# Side-chain replacements in a nanobody against a Chromatiaceae protein

The target was the chalcone isomerase domain-containing protein from Chromatiaceae.

Target sequence, possibly a single domain: MRRGPASQLPGLLLLVTLALAWPQSLTQAQAQEPCLKLVFNRFCLGGDSTLLLQREPPVLRQDDGERMALVYYDGSDSLYVLAWRTRIYKVVRSYRIASQLRFDELYRLLRDKYGPGEDRSRFSPAANTPGRRQIAIRRGEGQAVQAWPLAEGWRIELSWTRELGLALSYVADDLDRQQAAAMYSGF

Starting nanobody, numbered sequentially along the chain: EVQLVESGGGLVQPGGSLRLSCAASGFSFRPIAMSWVRQAPGKGLEWVAVIWGLSGNIDYVDSVKGRFTISRDNAKKSLYLQMNSLRAEDTAVYYCARDKKLPFFPKTPNSFVRGQGTLVTVSS

Folding the sequences together gives this model.
């Protein structure tokens, strides 16, 4: 669209118009945020964390330099929203129950929607059975990771790690790379 | 303000049992990894056990494995250490400890907080 024809506005049409013609449109446009993905029907990946804070107070907020972490609960699960310079670059759901059956169930749901994942797991050769891999995860000596690097500038990771247990992550690729580079260069 | 208050220490004979408790307040307890550390007379701090908040995973130092059990109650914001088959070498001040930072932030040496401690003495 454009408003009016041509663009324009001035003459009689334009005018005032400037102020009168666009208040709601500009307000609506200014209120919209870039959103790569609406995660869990709540969190706008790539969006403005300050708008989220206004709409939905977190259980806990912690800042560390230019980074902010927000915690929300959904039943027994924990939801993390991570922002850098107010831009949401990662949303993580940590599931209370971590088991091979639950991991496989989530993998199947993701595979049915997005296709097969790319295996990015890290284990020693000695961790060659599901039981040995679970022990390695508990000890911080390995992790299970399946990734969906999607073409729209964001990705999904299904992971099983010592600190987070079973987790589902939505990541804004460019922002994640930028925030990681900023942290690394600060060292 | 963050507070960690340990209790349950005391004098006990070898082979005996004690249960330590830690009441936490002033922070969101559930996502935070919690630990027990101890300091024997004249020695440095020794990590004893950890329980991660999100995953619920648990680990112990080898010397207490099979004798000690760490647990947490997120509703009561409490951490516990059940100590069985106590030995003279378990004599120490026991501290409840937590990480100051949420997951995903870099950890630093000053990112842990501990309470005042509770003394456990194991002797005949």
């Amino acid at each position: 669209m454009r408003r009016g024809p041509a663009s324009q506005l001035p003459g009689l049409l334009l005018l005032v118009t400037l102020a009168l013609a666009w208040p709601q449109s500009l307000t609506q446009a200014q209120a919209q945020e870039p959103c790569l993905k609406l995660v869990f029907n709540r969190f706008c990946l790539g969006g403005d964390s300050t708008l989220l804070l206004q709409r939905e107070p977190p259980v806990l907020r912690q800042d560390d330099g230019e980074r902010m972490a927000l915690v929300y609960y959904d039943g027994s699960d924990s939801l993390y929203v991570l922002a850098w310079r107010t831009r949401i670059y990662k949303v993580v759901r940590s599931y209370r129950i971590a088991s091979q059956l639950r991991f496989d169930e989530l993998y199947r749901l993701l595979r049915d929607k997005y296709g097969p994942g790319e295996d990015r797991s890290r284990f020693s050769p000695a961790a060659n059975t599901p039981g040995r891999r679970q022990i390695a995860i508990r000890r911080g000596e390995g992790q299970a990771v399946q990734a969906w690097p999607l073409a729209e500038g964001w990705r999904i990771e299904l992971s099983w790690t010592r600190e987070l247990g079973l987790a589902l992550s939505y990541v804004a690729d460019d922002l994640d790379r930028q925030q990681a580079a900023a942290m690394y260069s600060g060292f | 303000e963050v507070q960690l208050v340990e209790s349950g220490g005391g004098l006990v004979q070898p082979g005996g049992s004690l249960r330590l408790s830690c009441a936490a307040s002033g922070f969101s307890f559930r996502p935070i990894a919690m630990s027990w550390v101890r300091q024997a007379p004249g020695k440095g701090l020794e990590w004893v056990a950890v329980i991660w908040g999100l995953s619920g995973n648990i680990d112990y130092v080898d010397s207490v494995k099979g004798r000690f059990t760490i647990s947490r109650d997120n509703a009561k914001k409490s951490l516990y250490l059940q100590m069985n088959s106590l030995r003279a070498e378990d004599t120490a001040v026991y501290y409840c400890a937590r990480d100051k930072k949420l997951p995903f932030f870099p950890k630093t040496p000053n990112s842990f907080v501990r309470g005042q401690g509770t003394l456990v003495t194991v002797s005949s």

All structures and outcomes below are computational predictions, and none was tested experimentally.

## Step 1: p.Leu54Tyr

The replacement p.Leu54Tyr, in the binder's CDR2 loop, ranked worse than the starting design, which remained the running best. Leu54 had rested against target Tyr80, whereas the variant could not be placed reliably on the target. The larger, more rigid ring may have fitted poorly there.

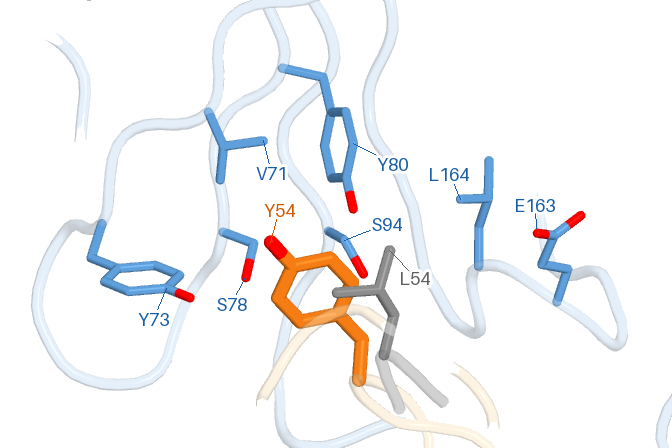
Binder p.Leu54Tyr laid onto the earlier design's pose, with the old side chain in gray, the new one in orange and target residues, including Ser78, Tyr80 and Ser94, in blue. Throughout, dashed lines are the polar contacts of just the one model drawn; the discussion ignores those that don't recur across predictions.

## Step 2: p.Arg30Phe + p.Leu54Phe

The pair p.Arg30Phe + p.Leu54Phe was predicted to diminish binding and was dropped. In CDR1, binder Arg30 had lain against target Tyr73 and hydrogen-bonded to the backbone of Gly75. Phenylalanine cannot supply that bond, and at position 54 it added bulk where leucine had met target Tyr80. No dependable model of the complex emerged, and the two effects could not be separated.

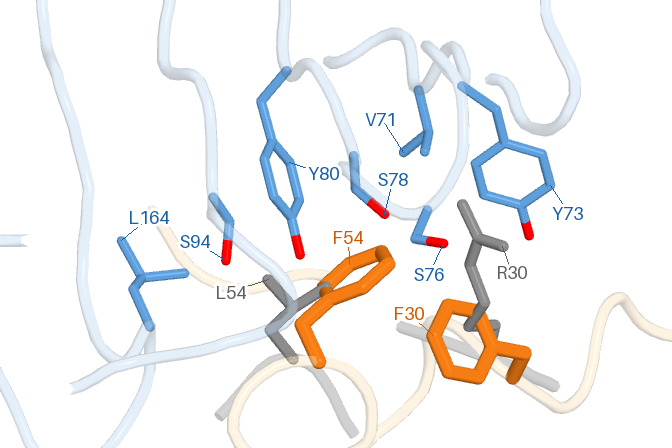
Binder p.Arg30Phe + p.Leu54Phe with target Tyr73, Ser76, Ser78 and Tyr80.

## Step 3: p.Trp52Arg

With p.Trp52Arg in CDR2, the nanobody ranked worse than the running best. Binder Trp52 had leaned on Arg162 and Glu163 in a target loop. The variant's position was uncertain, but the replacement plausibly cost a broad packing surface while bringing a positive charge toward target Arg162.

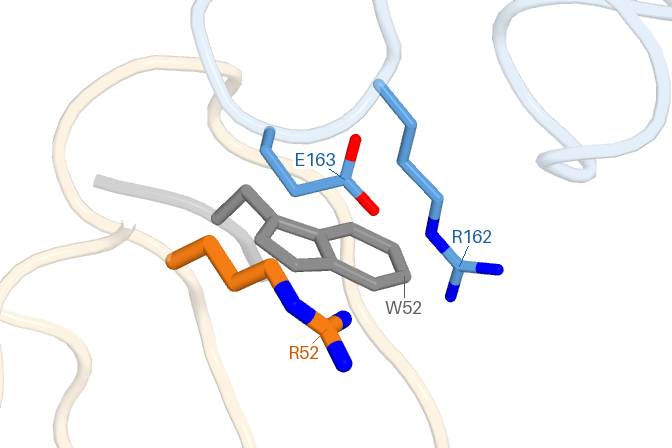
Binder p.Trp52Arg with target Arg162 and Glu163.

## Step 4: p.Arg30Asn

The p.Arg30Asn variant was predicted to bind more weakly than the running best. It had no well-defined placement on the target. Asparagine can donate hydrogen bonds, but it may have been too short to lie along target Tyr73 and reach the Gly75 backbone as arginine had.

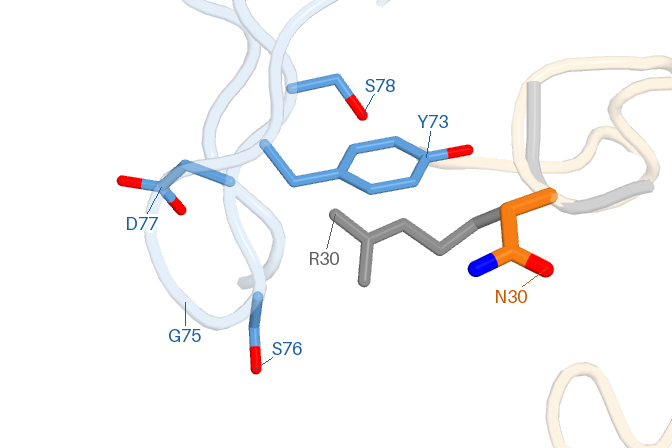
Binder p.Arg30Asn superimposed on the earlier design's pose, with target Tyr73, Gly75 and Ser76.

## Step 5: p.Trp52Asp

The replacement p.Trp52Asp ranked worse and was not kept. An aspartate might in principle pair with target Arg162, but no reliable arrangement of the two proteins was found. Since opposite charges at binder position 52 had both fared worse, loss of the aromatic surface was the simplest shared explanation.

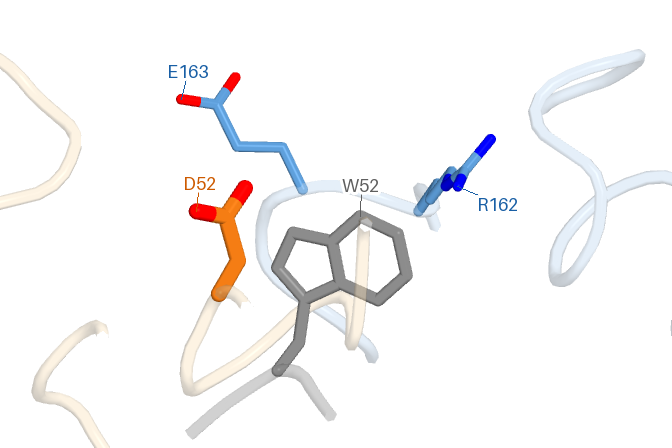
Binder p.Trp52Asp beside target Arg162 and Glu163.

## Step 6: p.Arg30Leu

Introducing p.Arg30Leu was predicted to diminish binding relative to the running best. Leucine offered a nonpolar surface for target Tyr73, but no side-chain donor for the Gly75 backbone. Although the variant's contacts could not be established, the outcome suggested that hydrophobic character alone did not substitute for arginine.

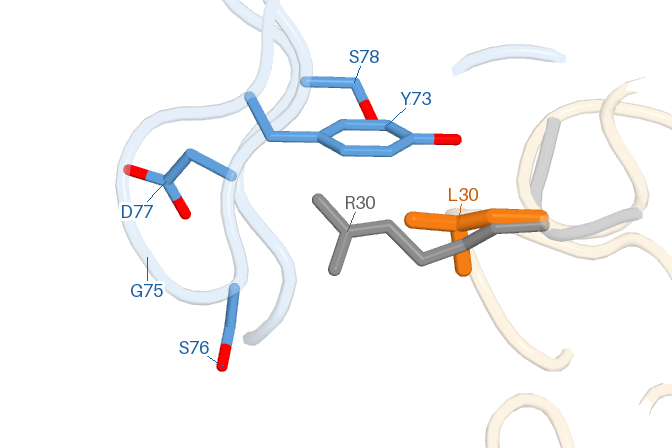
Binder p.Arg30Leu laid onto the earlier design's pose, with target Tyr73 and Gly75 to Ser78.

## Step 7: p.Ser28Val + p.Pro103Met

Together, p.Ser28Val + p.Pro103Met ranked worse, and the pair was set aside. Binder Ser28 in CDR1 had touched target Leu60, while Pro103 in CDR3 had nestled among target Tyr80, Glu163 and Leu164. A long, flexible methionine might have crowded that site or loosened the loop. However, the complex was poorly defined, and this step isolated neither replacement.

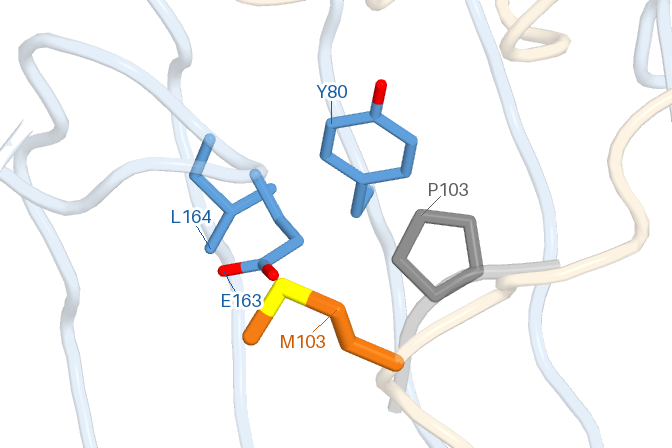
Binder p.Pro103Met with target Tyr80, Glu163 and Leu164.

## Step 8: p.Asn57Trp + p.Leu102His

Weaker binding was predicted for p.Asn57Trp + p.Leu102His, leaving the running best unchanged. In CDR2, binder Asn57 had contacted target Arg138 and hydrogen-bonded to the Arg162 backbone. In CDR3, Leu102 had covered target Leu60, Gln62 and Val71, with its backbone bonded to Gln62. The variant could not be positioned with confidence. Either added bulk at 57 or a polar ring on a largely nonpolar patch at 102 could have been responsible.

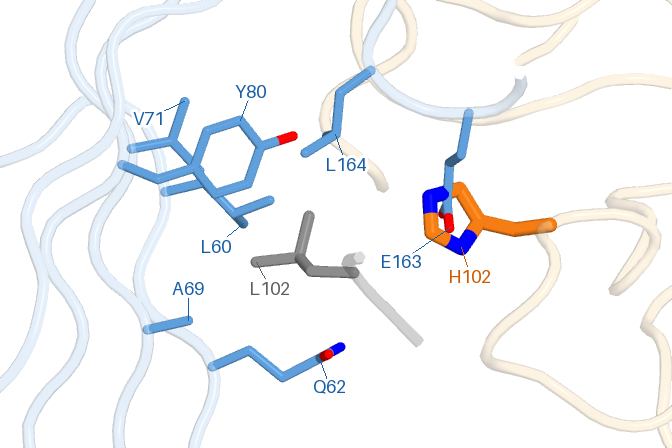
Binder p.Leu102His overlaid on the earlier design's pose, with target Leu60, Gln62 and Val71.

## Step 9: p.Arg30Phe + p.Ser55Val

The combination p.Arg30Phe + p.Ser55Val ranked worse than the running best. Both original side chains had hydrogen-bonded to the target's backbone, binder Arg30 at Gly75 and binder Ser55, in CDR2, at Arg162. Their nonpolar substitutes could not do so, which may explain the result, although no trustworthy structure showed which loss mattered.

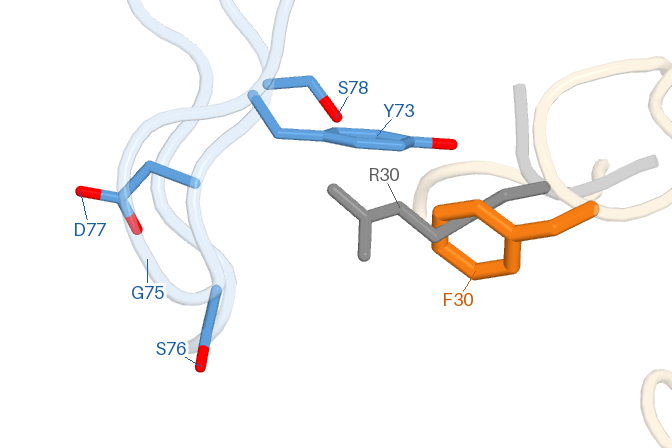
Binder p.Arg30Phe with target Tyr73, Gly75 and Ser76.

## Step 10: p.Leu54Asp

The replacement p.Leu54Asp ranked far better and became the running best. Where leucine had only rested against target Tyr80, Asp54 hydrogen-bonded to target Ser78 and Tyr80 and fitted against Tyr80, Ser94 and Leu164. This hydroxyl-rich patch apparently suited a compact hydrogen-bond acceptor. That reading also agreed with the poorer ranking of the variants carrying a bulky tyrosine or phenylalanine here.

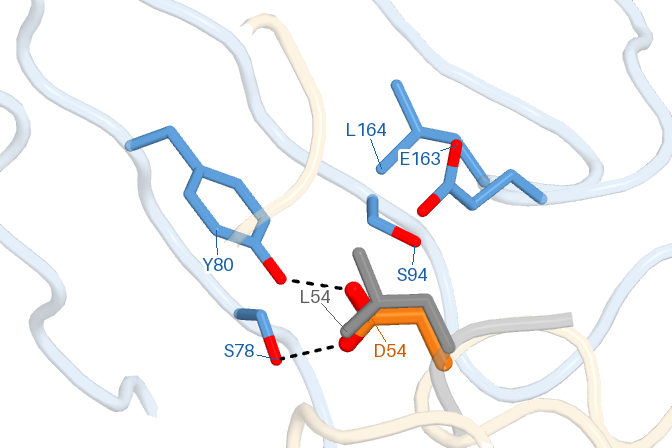
Binder p.Leu54Asp with target Ser78, Tyr80, Ser94 and Leu164.

## Step 11: p.Arg30Leu

On the Asp54 background, p.Arg30Leu was predicted to bind far more weakly. In the running best, binder Arg30 lay along target Tyr73 and Ser76 and hydrogen-bonded to the backbones of Gly75 and Ser76. Leucine again left the binding mode unresolved, suggesting that Asp54 had not made the arginine dispensable.

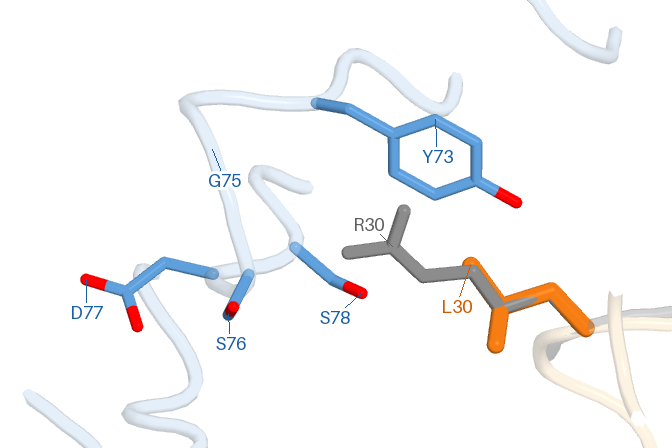
Binder p.Arg30Leu superimposed on the earlier design's pose, near target Tyr73, Gly75 and Ser76.

## Step 12: p.Arg30Leu + p.Phe105Tyr

The variant carrying p.Arg30Leu + p.Phe105Tyr ranked far worse and was discarded. Binder Phe105 in CDR3 had sat among target Gln62, Asp64, Arg67, Met68 and Ala69, and no reliable model showed how an added hydroxyl would fit. Because removing Arg30 had caused a large decline by itself, this step said little about tyrosine at 105.

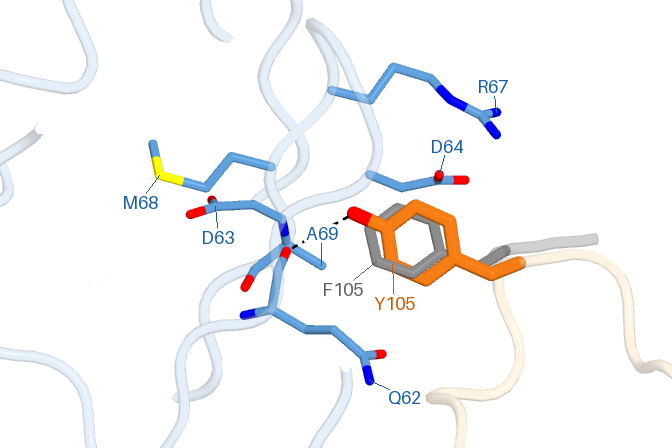
Binder p.Phe105Tyr with target Gln62, Asp64, Arg67, Met68 and Ala69.

## Step 13: p.Trp52Arg + p.Phe105Arg

The pair p.Trp52Arg + p.Phe105Arg was predicted to diminish binding greatly. It exchanged the binder rings facing target Arg162 and Arg67, respectively, for flexible, positively charged chains, and the nanobody had no clear placement. Lost packing and charge repulsion were both plausible causes. Arg52 had already ranked worse alone, so the share due to Arg105 was unknown.

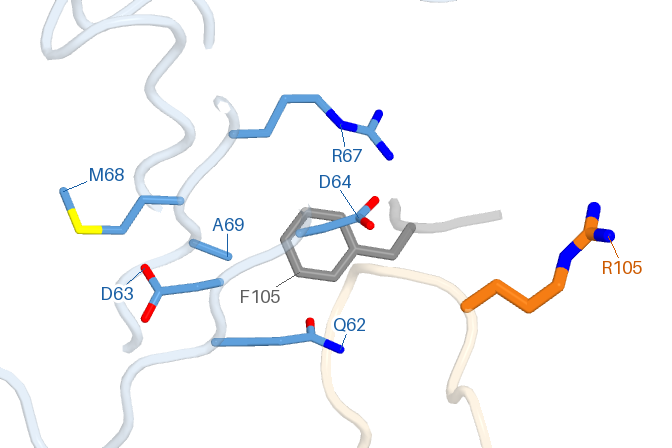
Binder p.Phe105Arg with target Gln62, Asp64, Arg67 and Ala69.

## Step 14: p.Ser28Val

On its own, p.Ser28Val was predicted to boost binding, and it joined Asp54 in the running best. Binder Val28 kept the contact with target Leu60 and also reached Val59, so a small hydrophobic side chain seemed to match this nonpolar stretch of strand better than serine. The result pointed to Met103 as the likelier liability in step 7, although that variant had also lacked Asp54.

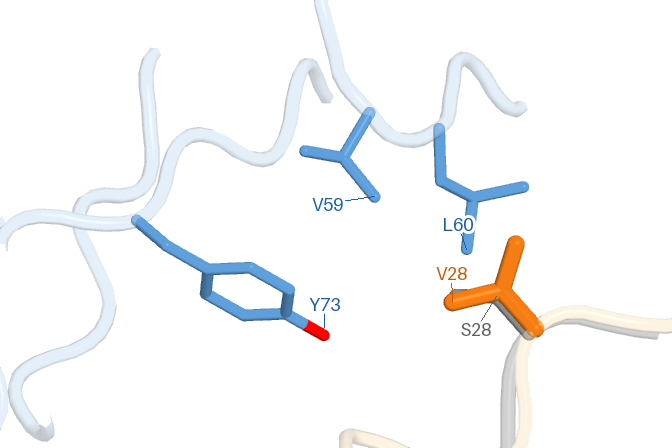
Binder p.Ser28Val with target Val59, Leu60 and Tyr73.

## Step 15: p.Trp52Tyr + p.Pro103Val

With p.Trp52Tyr + p.Pro103Val, the design ranked better, and both replacements were carried forward. Binder Tyr52 kept an aromatic ring against target Arg162 and Glu163 and added a hydrogen bond to Arg162. Binder Val103 still touched target Glu163 and Leu164 but lacked proline's contact with Tyr80.

Nearby, binder Leu102 lost contact with target Val71, and binder Phe104 with target Val92. The new hydrogen bond or a less constrained CDR3 backbone may have outweighed these losses, but neither replacement could be credited individually.

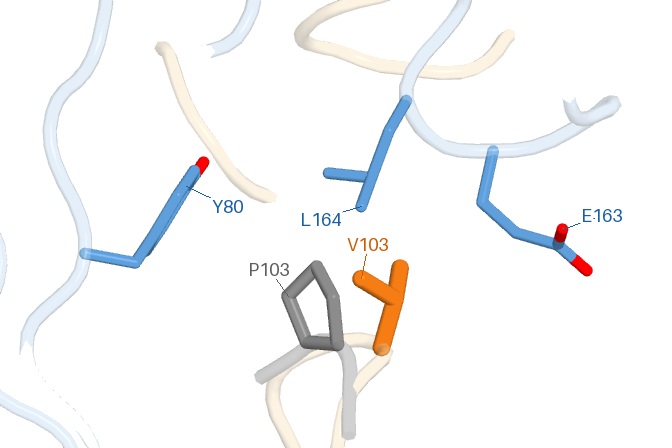
Binder p.Pro103Val with target Tyr80, Glu163 and Leu164.

## Step 16: p.Tyr52Pro + p.Lys100Glu

Far weaker binding was predicted for p.Tyr52Pro + p.Lys100Glu, and neither was retained. Proline removed the ring and hydrogen bond directed at target Arg162 and may have distorted CDR2. Binder Lys100 in CDR3 had bonded to target Gln62 through its backbone, which glutamate also has, so that contact did not explain the decline. With the complex left uncertain, an effect of the charge reversal could not be excluded.

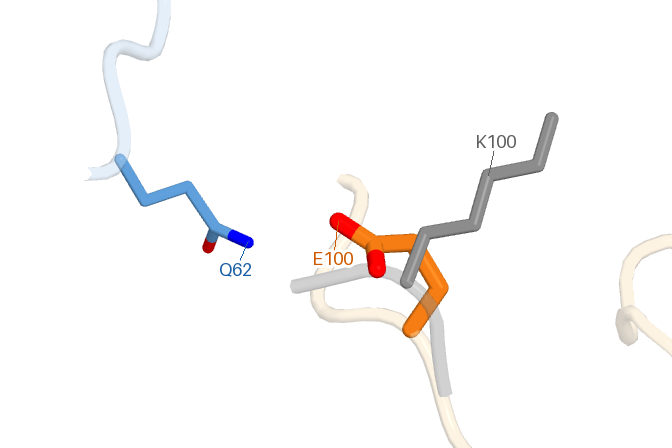
Binder p.Lys100Glu laid onto the earlier design's pose, with target Gln62.

## Step 17: p.Ser55His

The replacement p.Ser55His ranked worse, so serine stayed. Binder Ser55 had hydrogen-bonded to the backbone of target Arg162, shared a main-chain hydrogen bond with Glu163 and touched Leu164. His55 preserved only the Leu164 contact.

Binder Asn57 gained a hydrogen bond to the backbone of target Thr161, but binder Asp54 lost its bond to target Tyr80 and its packing with Tyr80 and Ser94. The larger ring probably shifted CDR2, disturbing a neighbour's interactions along with its own.

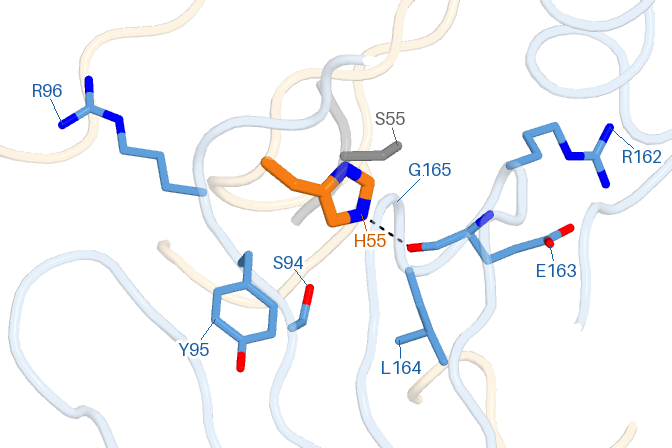
Binder p.Ser55His with target Ser94, Arg162, Glu163 and Leu164.

## Step 18: p.Ile32Phe + p.Tyr52Trp

The p.Ile32Phe + p.Tyr52Trp variant was predicted to bind more tightly and became the running best. In CDR1, binder Ile32 had made no consistent target contact, whereas Phe32 reached target Leu60. The restored Trp52 lay against target Arg162 and Glu163 without tyrosine's hydrogen bond. Elsewhere, binder Lys101 gained packing against target Asp64, and binder Ser55 lost its main-chain bond to target Glu163. Fuller burial of Leu60 was a plausible benefit, but the replacements were not tested separately.

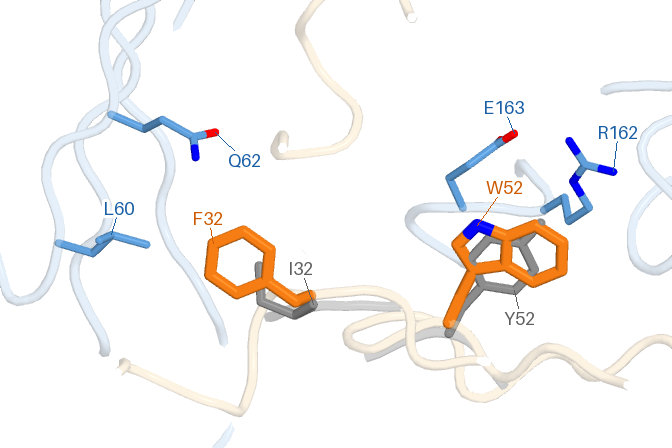
Binder p.Ile32Phe + p.Tyr52Trp with target Leu60, Gln62, Arg162 and Glu163.

## Final design

The step 18 variant was the best overall. It ranked far better than the start, and its interface was predicted with confidence. Its net changes were p.Ser28Val + p.Ile32Phe + p.Leu54Asp + p.Pro103Val.

Final sequence: EVQLVESGGGLVQPGGSLRLSCAASGFVFRPFAMSWVRQAPGKGLEWVAVIWGDSGNIDYVDSVKGRFTISRDNAKKSLYLQMNSLRAEDTAVYYCARDKKLVFFPKTPNSFVRGQGTLVTVSS

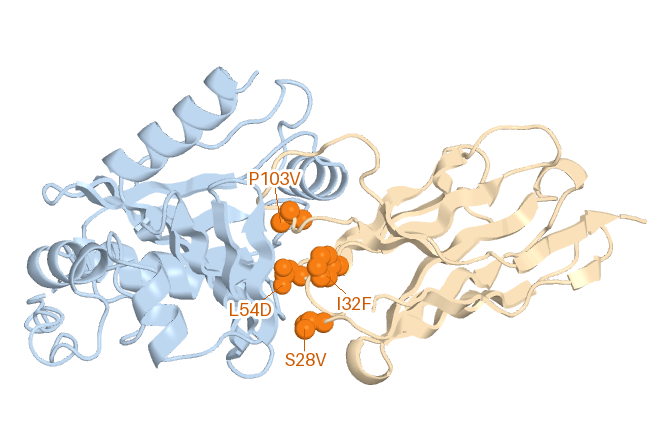
The whole final complex, with the target in pale blue, the binder in pale orange and side chains that differ from the start as orange spheres.

## What the predictions favored

In the binder's CDR2, the predictions favored a compact acceptor, aspartate, at 54, facing target Ser78 and Tyr80. They also favored a small polar serine at 55 and an aromatic ring, tryptophan or tyrosine, at 52, both against the target loop around Arg162. In CDR1, they favored a long hydrogen-bond donor, arginine, at 30 for the target backbone around Ser76. Hydrophobic residues suited target Leu60: valine at 28 and, on the evidence of a paired replacement, phenylalanine at 32.

CDR3 supplied a largely nonpolar surface. Binder Leu102 met target Leu60, Val103 met target Glu163 and Leu164, Phe104 met target Tyr80, Leu82 and Leu164, and Phe105 lay by target Met68 and Ala69. The binder backbone at 100 and 102 bonded to target Gln62, and Lys101 formed a salt bridge with target Asp64. No CDR3 position was varied alone, so these preferences were less certain.

The predictions argued against replacing binder Arg30, putting a charge at 52, or introducing bulky rings at 54 or 55.